# Designing a minibinder against an Opitutaceae thioredoxin

A shallow protein surface poses an awkward chemical problem: a binder must shield greasy side chains from water without stranding the polar groups between them. The site on this thioredoxin from Opitutaceae mixes an exposed tryptophan, small hydrophobic residues, an arginine and open stretches of backbone that need hydrogen-bonding partners.

Target sequence: MESTSSLVSHATVADFASVALDASADRLVLVDFWAGWCGPCKAMSPVLDEIASTHPDTVKVVKVDVDSEQKLALDHGIRALPTLLLIKDRAVVKQLVGLQSAAAISEAVAAA

Starting binder, 69 residues: MDTEEFIKYLEESLEKAKKMLEALEEMLDASDDDDDDDDTKSYIWRAILYIQNEIQFLEWLLKKLKEAQ

Predicted structure:
Amino acid sequence: MESTSSLVSHATVADFASVALDASADRLVLVDFWAGWCGPCKAMSPVLDEIASTHPDTVKVVKVDVDSEQKLALDHGIRALPTLLLIKDRAVVKQLVGLQSAAAISEAVAAA
Amino acid sequence: MDTEEFIKYLEESLEKAKKMLEALEEMLDASDDDDDDDDTKSYIWRAILYIQNEIQFLEWLLKKLKEAQ
């Protein structure tokens, strides 16, 4: 049984290259930088879950808690939450800053 | 304080928060090039994240109050 954890994973600085960059060769990886105190981040989480479940062969969601992974977030230049990075073939191809609608994220995914 | 006065207060608070954000971003950009990524850069960066969240809240609240007018 494939669990939802294979469609959505949480990354640390130690495994980010594997779960996000390496994975981006096979699927578009949406990296969601979030924090537990961030209301808009919580509002976006179910939208990302739905996108991952609707496109399991082409999209993967990776979540990074910026409180636990401050260096990872700082190194990626994160200045606002939520921030969504779209990664394909190990490169950031799109950055979406702030709360995004399902339509906005779907449009960005389609264009990537 | 009536609703119009509160809206004006929130607009002023939002402008101050945006000026604070601009100052923090300048501080963060100026703090690079250290071999030692110290606690100061981390504190400035966390302050940026918090002020951005406050700005989002103020913008949301202003939108709701203006819709209720």

Nothing here was measured: the structures were predicted, and every effect on binding was a computed judgment of the modelled interface.

The binder's second helix made most of the starting contacts. Its Trp45 lay against target Val66, Gln70, Ala73 and Leu74 and hydrogen-bonded to the backbone of target Ile78. One turn along, binder Leu49 touched target Trp37 and the loop from Arg79 to Leu81, while Gln56 bonded to the backbone of target Leu81. From the first helix, Leu28 and Asp29 reached target Arg79.

All mutations below were made in the binder. Each design was built from, and compared with, the best one up to that point, called the parent sequence.

## Around the target's Arg79 and Trp37

The first design combined Asp29 to Glu, Ile48 to Arg and Tyr50 to Phe, and it scored far below the parent sequence. Asp29 had formed a salt bridge with target Arg79, Ile48 had rested against that same arginine, and Tyr50 had lain on target Trp37. The mutant could not be placed reliably, so its contacts were unknown. Setting one arginine beside another may have caused repulsion, but the three mutations could not be separated.

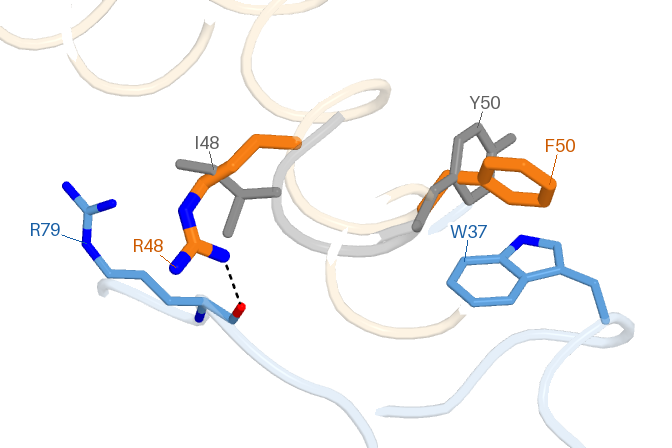
Ile48 to Arg and Tyr50 to Phe near target Arg79 and Trp37, with old side chains in gray, new ones in orange and target residues in blue. Throughout, dashed lines are the polar contacts of just the one model drawn; the description keeps to bonds found in a majority of the models.

Glu25 to Leu, Leu49 to Val, Tyr50 to Ala and Gln56 to Arg together had a large negative predicted effect. Again no dependable binding arrangement emerged. Glu25 had only grazed target Arg79, but Leu49 and Tyr50 had both covered target Trp37, and shortening them plausibly uncovered it. Replacing Gln56 also put its backbone hydrogen bond at risk.

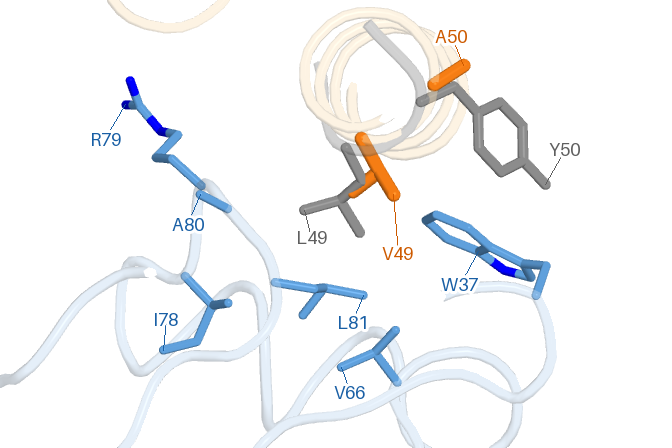
Leu49 to Val and Tyr50 to Ala, overlaid on the parent's pose, with target Trp37, Val66 and Ile78 to Leu81.

With Asp29 to Tyr alone, predicted affinity was lower. A neutral aromatic ring cannot replace a carboxylate in the salt bridge to target Arg79. That loss may have contributed, although the modelled complex was too uncertain to show what the tyrosine did.

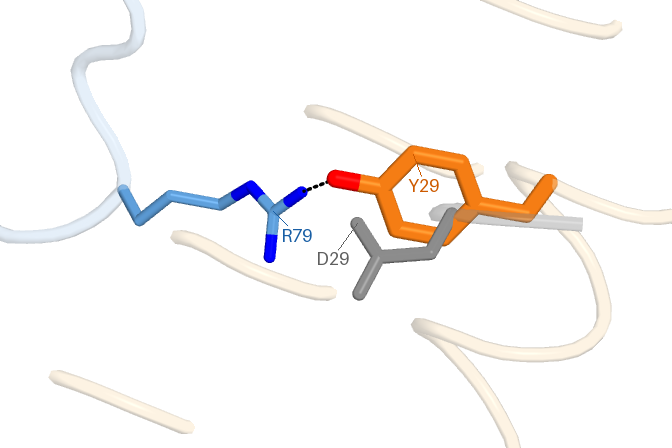
Asp29 to Tyr beside target Arg79.

Leu21 to Ala scored above the parent sequence and was carried forward. Neither side chain at this first-helix position made steady contact with the target, and both Leu28 and Asp29 lost their contacts with target Arg79. The contacts did not explain the gain; perhaps the smaller residue let the helices settle differently. The Asp29 salt bridge, at least, appeared dispensable in this setting.

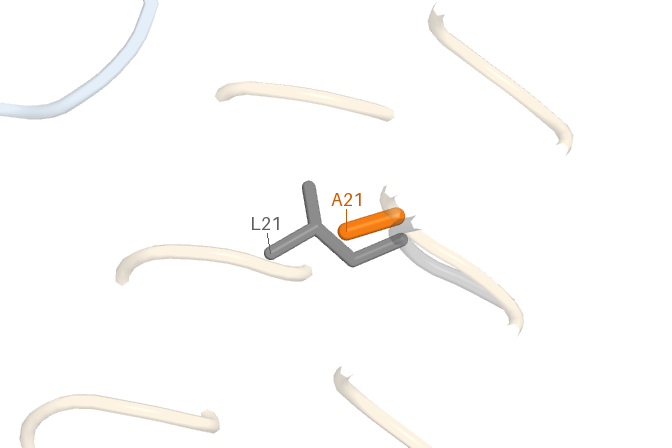
Leu21 to Ala, with no target residue close enough to be drawn.

## The target's Leu81 loop and the face of Trp37

The predicted effect of Gln56 to Ser was negative. Glutamine had hydrogen-bonded to the backbone of target Leu81, whereas serine kept no steady contact. Both are polar, so the likely difference was reach: a hydroxyl close to the helix could not span the gap that the longer amide had crossed.

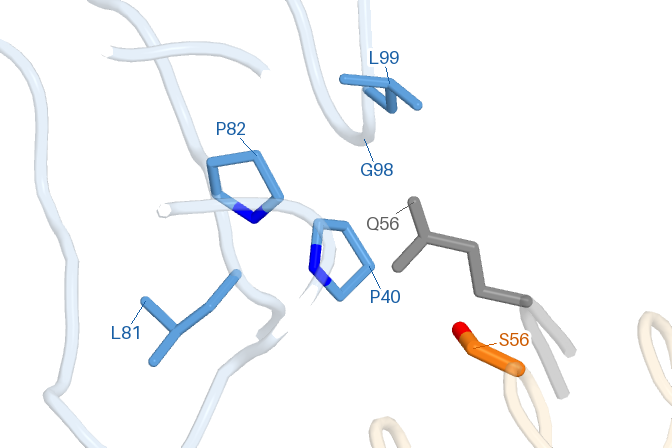
Gln56 to Ser near target Pro40, Leu81, Pro82, Gly98 and Leu99.

Tyr50 to His raised predicted affinity, and this design became the parent sequence. Both rings lay against target Trp37, so the contacts offered no clear reason. A smaller, polar ring may have suited a position partly open to water. In this parent, binder Glu25 formed a salt bridge with target Arg79, and Gln56 touched target Pro40 and bonded to the backbones of target Leu81 and Leu99.

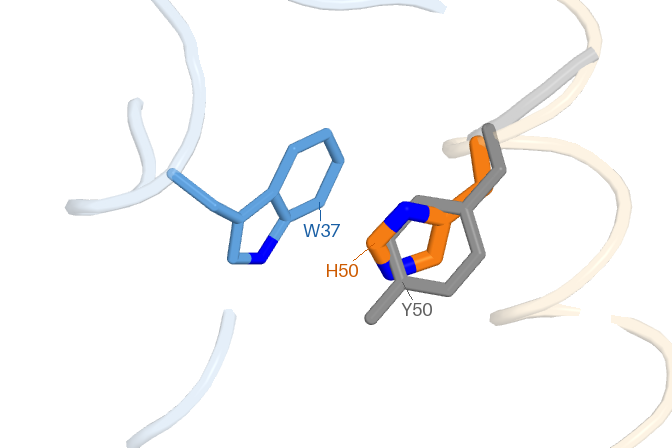
Tyr50 to His against target Trp37.

A design carrying Leu28 to Ala, Arg46 to Lys, Ile48 to Gln and His50 to Leu scored far below its parent. Leu28 and Arg46 had been marginal contacts, with target Arg79 and Gln70 respectively. Ile48 and His50 had sat more firmly on target Arg79 and Trp37, making them the likelier suspects, but the mutant gave no trustworthy complex in which to check.

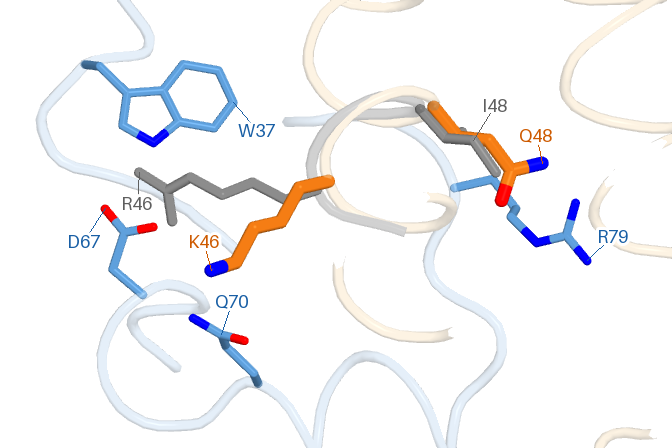
Arg46 to Lys and Ile48 to Gln, with target Trp37, Asp67, Gln70 and Arg79.

For Leu49 to Glu, predicted affinity was much lower. The leucine had nestled between target Trp37 and the stretch from Ile78 to Leu81, and the glutamate version found no convincing placement. Burying a carboxylate means stripping away its water, a cost that these largely nonpolar surroundings probably could not repay, even with target Arg79 nearby.

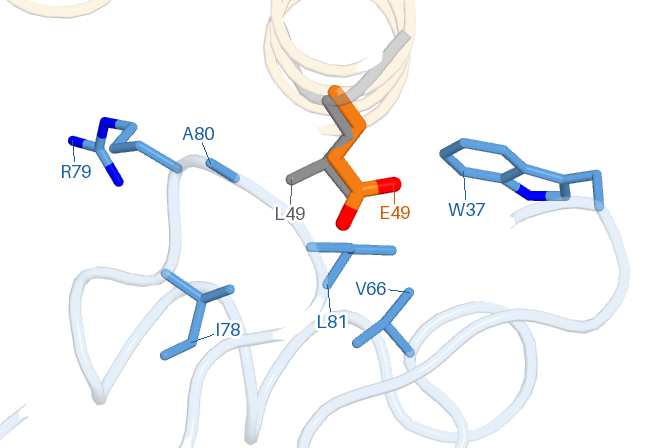
Leu49 to Glu, overlaid on the parent's pose, among target Trp37, Val66 and Ile78 to Leu81.

Glu25 to Gln, Leu28 to Met, His50 to Arg and Asn53 to Ser had a negative predicted effect as a group. Arg50 and Ser53 both stayed on target Trp37, and the serine added a hydrogen bond to the backbone of target Leu81. Binder Phe57 and Trp60 also picked up target Pro40 and Leu99, respectively. However, neither Gln25 nor Met28 held target Arg79, binder Lys41 left target Leu74, and Trp45 lost both target Val66 and its backbone hydrogen bond. Gains at one end of the helix seemed to be outweighed by losses at the other.

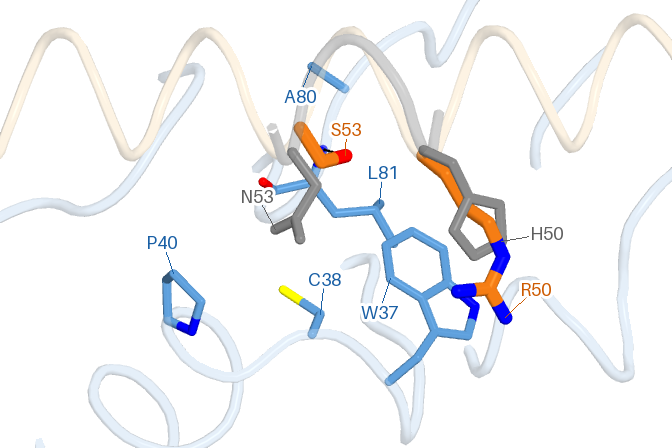
Asn53 to Ser and His50 to Arg near target Trp37, Cys38, Pro40, Ala80 and Leu81.

The combination of Arg46 to Asn, Leu49 to Trp and His50 to Ile scored far below the parent sequence. Its position on the target was unresolved. Tryptophan may have been too bulky for the space that leucine filled beside target Trp37 and Leu81, although the loss of the histidine ring or of Arg46 could also have mattered.

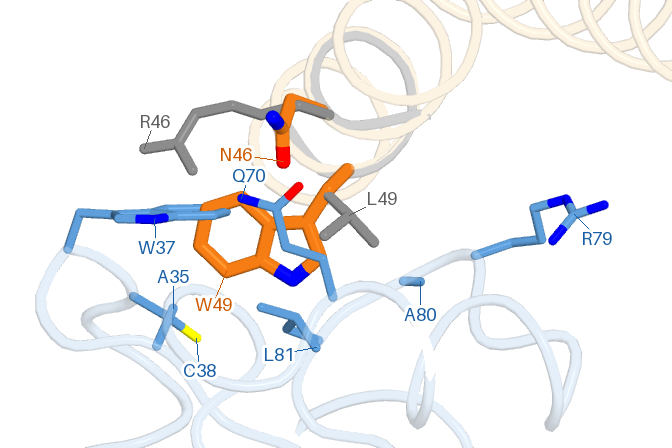
Leu49 to Trp and Arg46 to Asn, overlaid on the parent's pose, with target residues including Trp37, Gln70 and Arg79 to Leu81.

## Along the binder's second helix

Predicted affinity was lower with Arg46 to Lys, Ile48 to Val and Gln56 to Met. Lys46 still brushed target Gln70 and Val48 still met target Arg79, whose salt bridge passed from binder Glu25 to Asp29. Met56, however, only skimmed target Leu81 and Gly98, and both backbone hydrogen bonds were gone. Methionine has roughly glutamine's length but no amide, which suggested, alongside the serine result, that this position needed both reach and polarity.

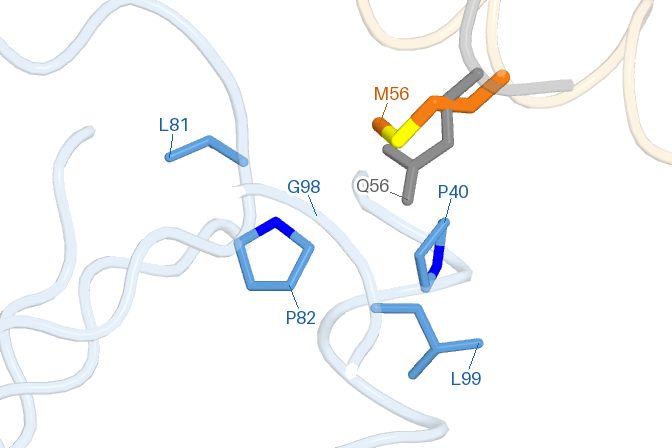
Gln56 to Met near target Pro40, Leu81, Pro82, Gly98 and Leu99.

Lys41 to Ile, Ile48 to Gln and His50 to Val produced a strongly negative predicted effect. Gln48 remained against target Arg79, and binder Leu28 and Asp29 regained their contacts with it. Ile41 and Val50, though, were nearly out of touch with target Leu74 and Trp37, respectively. Short, branched side chains may have failed to reach those surfaces, but no single mutation could be blamed.

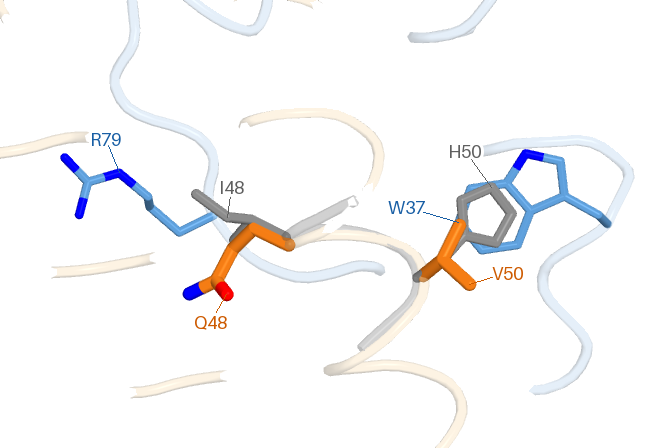
Ile48 to Gln and His50 to Val, with target Arg79 and Trp37.

Asn53 to Phe scored below the parent sequence. The ring kept the contact with target Trp37 and added target Pro40. Elsewhere, binder Ser42 lost its hydrogen bond to target Gln70, Gln56 lost its bond to target Leu99, and Leu49 no longer reached target Ile78. The extra bulk may have nudged the whole helix, so that one new contact cost several old ones.

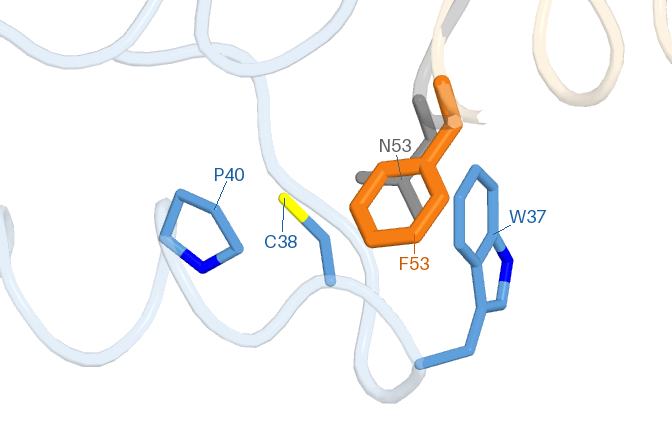
Asn53 to Phe beside target Trp37, Cys38 and Pro40.

## The edge formed by target Leu74 and Arg79

With Leu28 to Gln, Lys41 to Phe and Ile48 to Leu, predicted affinity fell a long way. Gln28 gained a hydrogen bond to target Arg79, and Phe41 kept the contact with target Leu74. Leu48 largely slipped off the arginine, however, and binder Leu49 lost target Ile78. Looser packing along this loop might have contributed, but these modest shifts did not fully account for so large a drop.

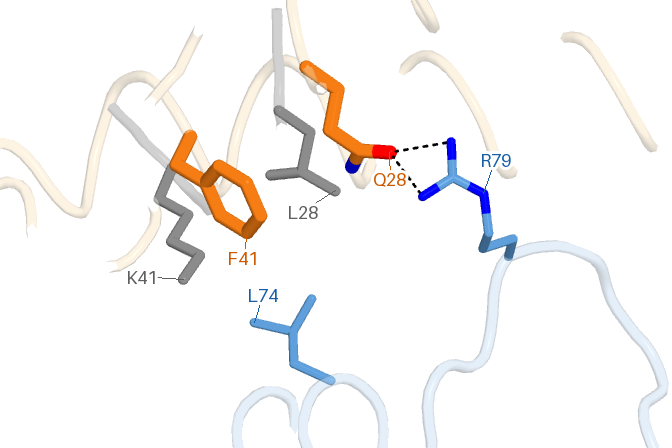
Lys41 to Phe and Leu28 to Gln near target Leu74 and Arg79.

Ile48 to Val, on its own, scored about level with the parent sequence and was not kept. Valine, branched near the backbone like isoleucine, still rested on target Arg79. Binder Leu28 returned to that arginine, and Asp29 took over the salt bridge from Glu25. The same mutation had accompanied Gln56 to Met, so this result pointed to the methionine, or possibly Lys46, as the cause of that earlier loss.

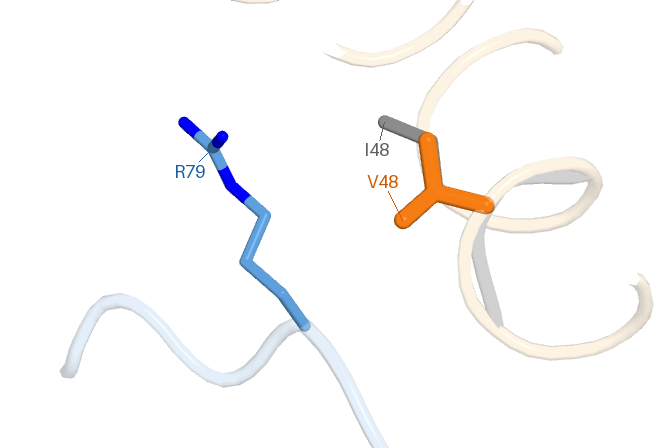
Ile48 to Val against target Arg79.

The predicted effect of Leu28 to Phe, His50 to Arg and Phe57 to Ile was positive, and all three were carried forward. Where Leu28 had hardly met target Arg79, Phe28 lay against both it and target Leu74, which binder Lys41 no longer touched. An aromatic ring can plausibly cover a leucine and the flat end of an arginine at once. Arg50 stayed on target Trp37, and Ile57 reached target Pro40, which Phe57 had not steadily done. The credit belonged to the set.

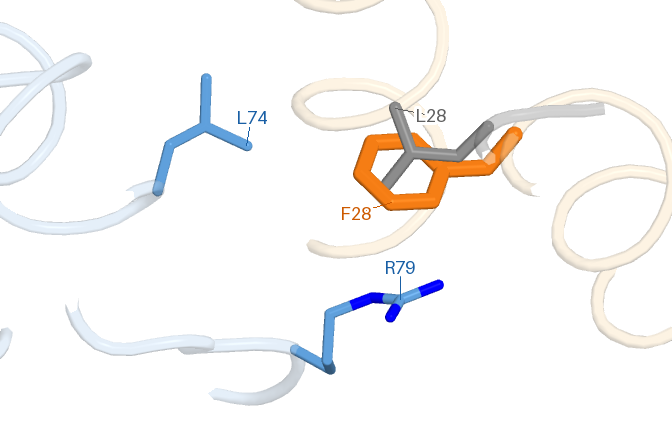
Leu28 to Phe beside target Leu74 and Arg79.

Glu25 to Asn, Lys41 to Arg, Ser42 to Val and Gln52 to Met together scored above the parent sequence and were retained. Asn25 hydrogen-bonded to target Arg79 in place of the glutamate's salt bridge, while binder Asp29 renewed its own, giving the arginine two polar partners. Met52 lay on target Ala80 as glutamine had, perhaps a better match for a methyl group. Val42 gave up the hydrogen bond to target Gln70, and position 41 still had no steady contact. Which mutation helped was not resolved.

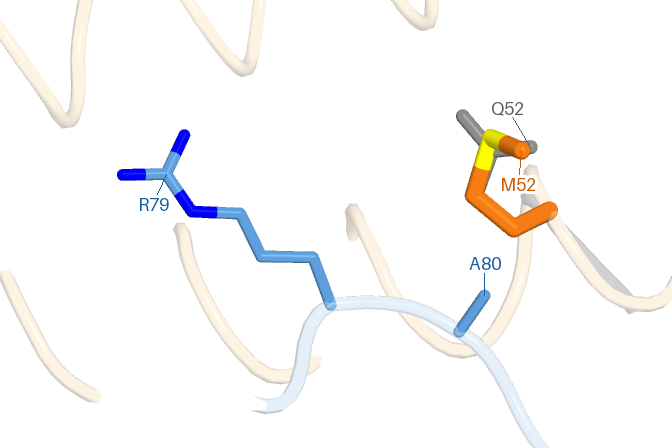
Gln52 to Met near target Arg79 and Ala80.

## The interface as a whole

That design was the best overall, with a confidently modelled interface and a predicted affinity far higher than that of the starting binder. It carried Ala21, Asn25, Phe28, Arg41, Val42, Arg50, Met52 and Ile57.

Final sequence: MDTEEFIKYLEESLEKAKKMAEALNEMFDASDDDDDDDDTRVYIWRAILRIMNEIQILEWLLKKLKEAQ

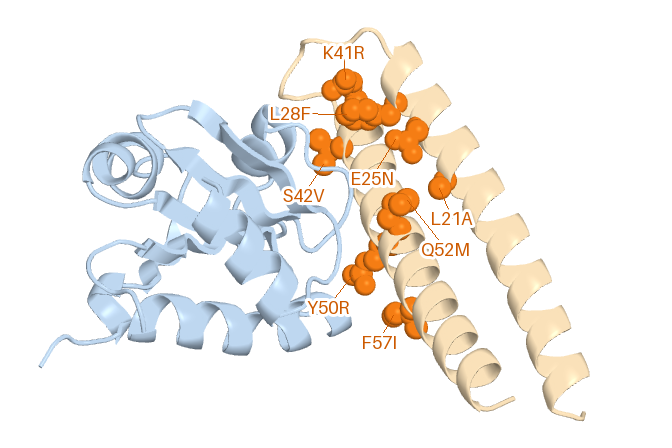
The final complex, with the target in pale blue, the binder in pale orange and side chains that differ from the start as orange spheres.

The predictions favored a hydrophobic center with polar anchors. Binder Trp45 covered the target's helical patch and bonded to the backbone of target Ile78, although it was never mutated to test its worth. Position 49 favored leucine against target Trp37 and the Arg79 to Leu81 loop. Position 56 favored glutamine, long and polar enough to bond to the backbones of target Leu81 and Leu99.

Around target Arg79, the favored arrangement was isoleucine or valine at binder position 48, phenylalanine at 28 and polar partners at 25 and 29, with methionine at 52 on neighboring target Ala80. Target Trp37 was best served by histidine or arginine at binder position 50 and a compact asparagine at 53. Alanine was preferred at 21, away from the interface.

The predictions argued against a negative charge at binder position 49, a short or nonpolar residue at 56, and a large aromatic ring at 29 or 53. Valine or tryptophan at 49, nonpolar residues at 50 and arginine, glutamine or leucine at 48 also looked best avoided, though they appeared only alongside other mutations.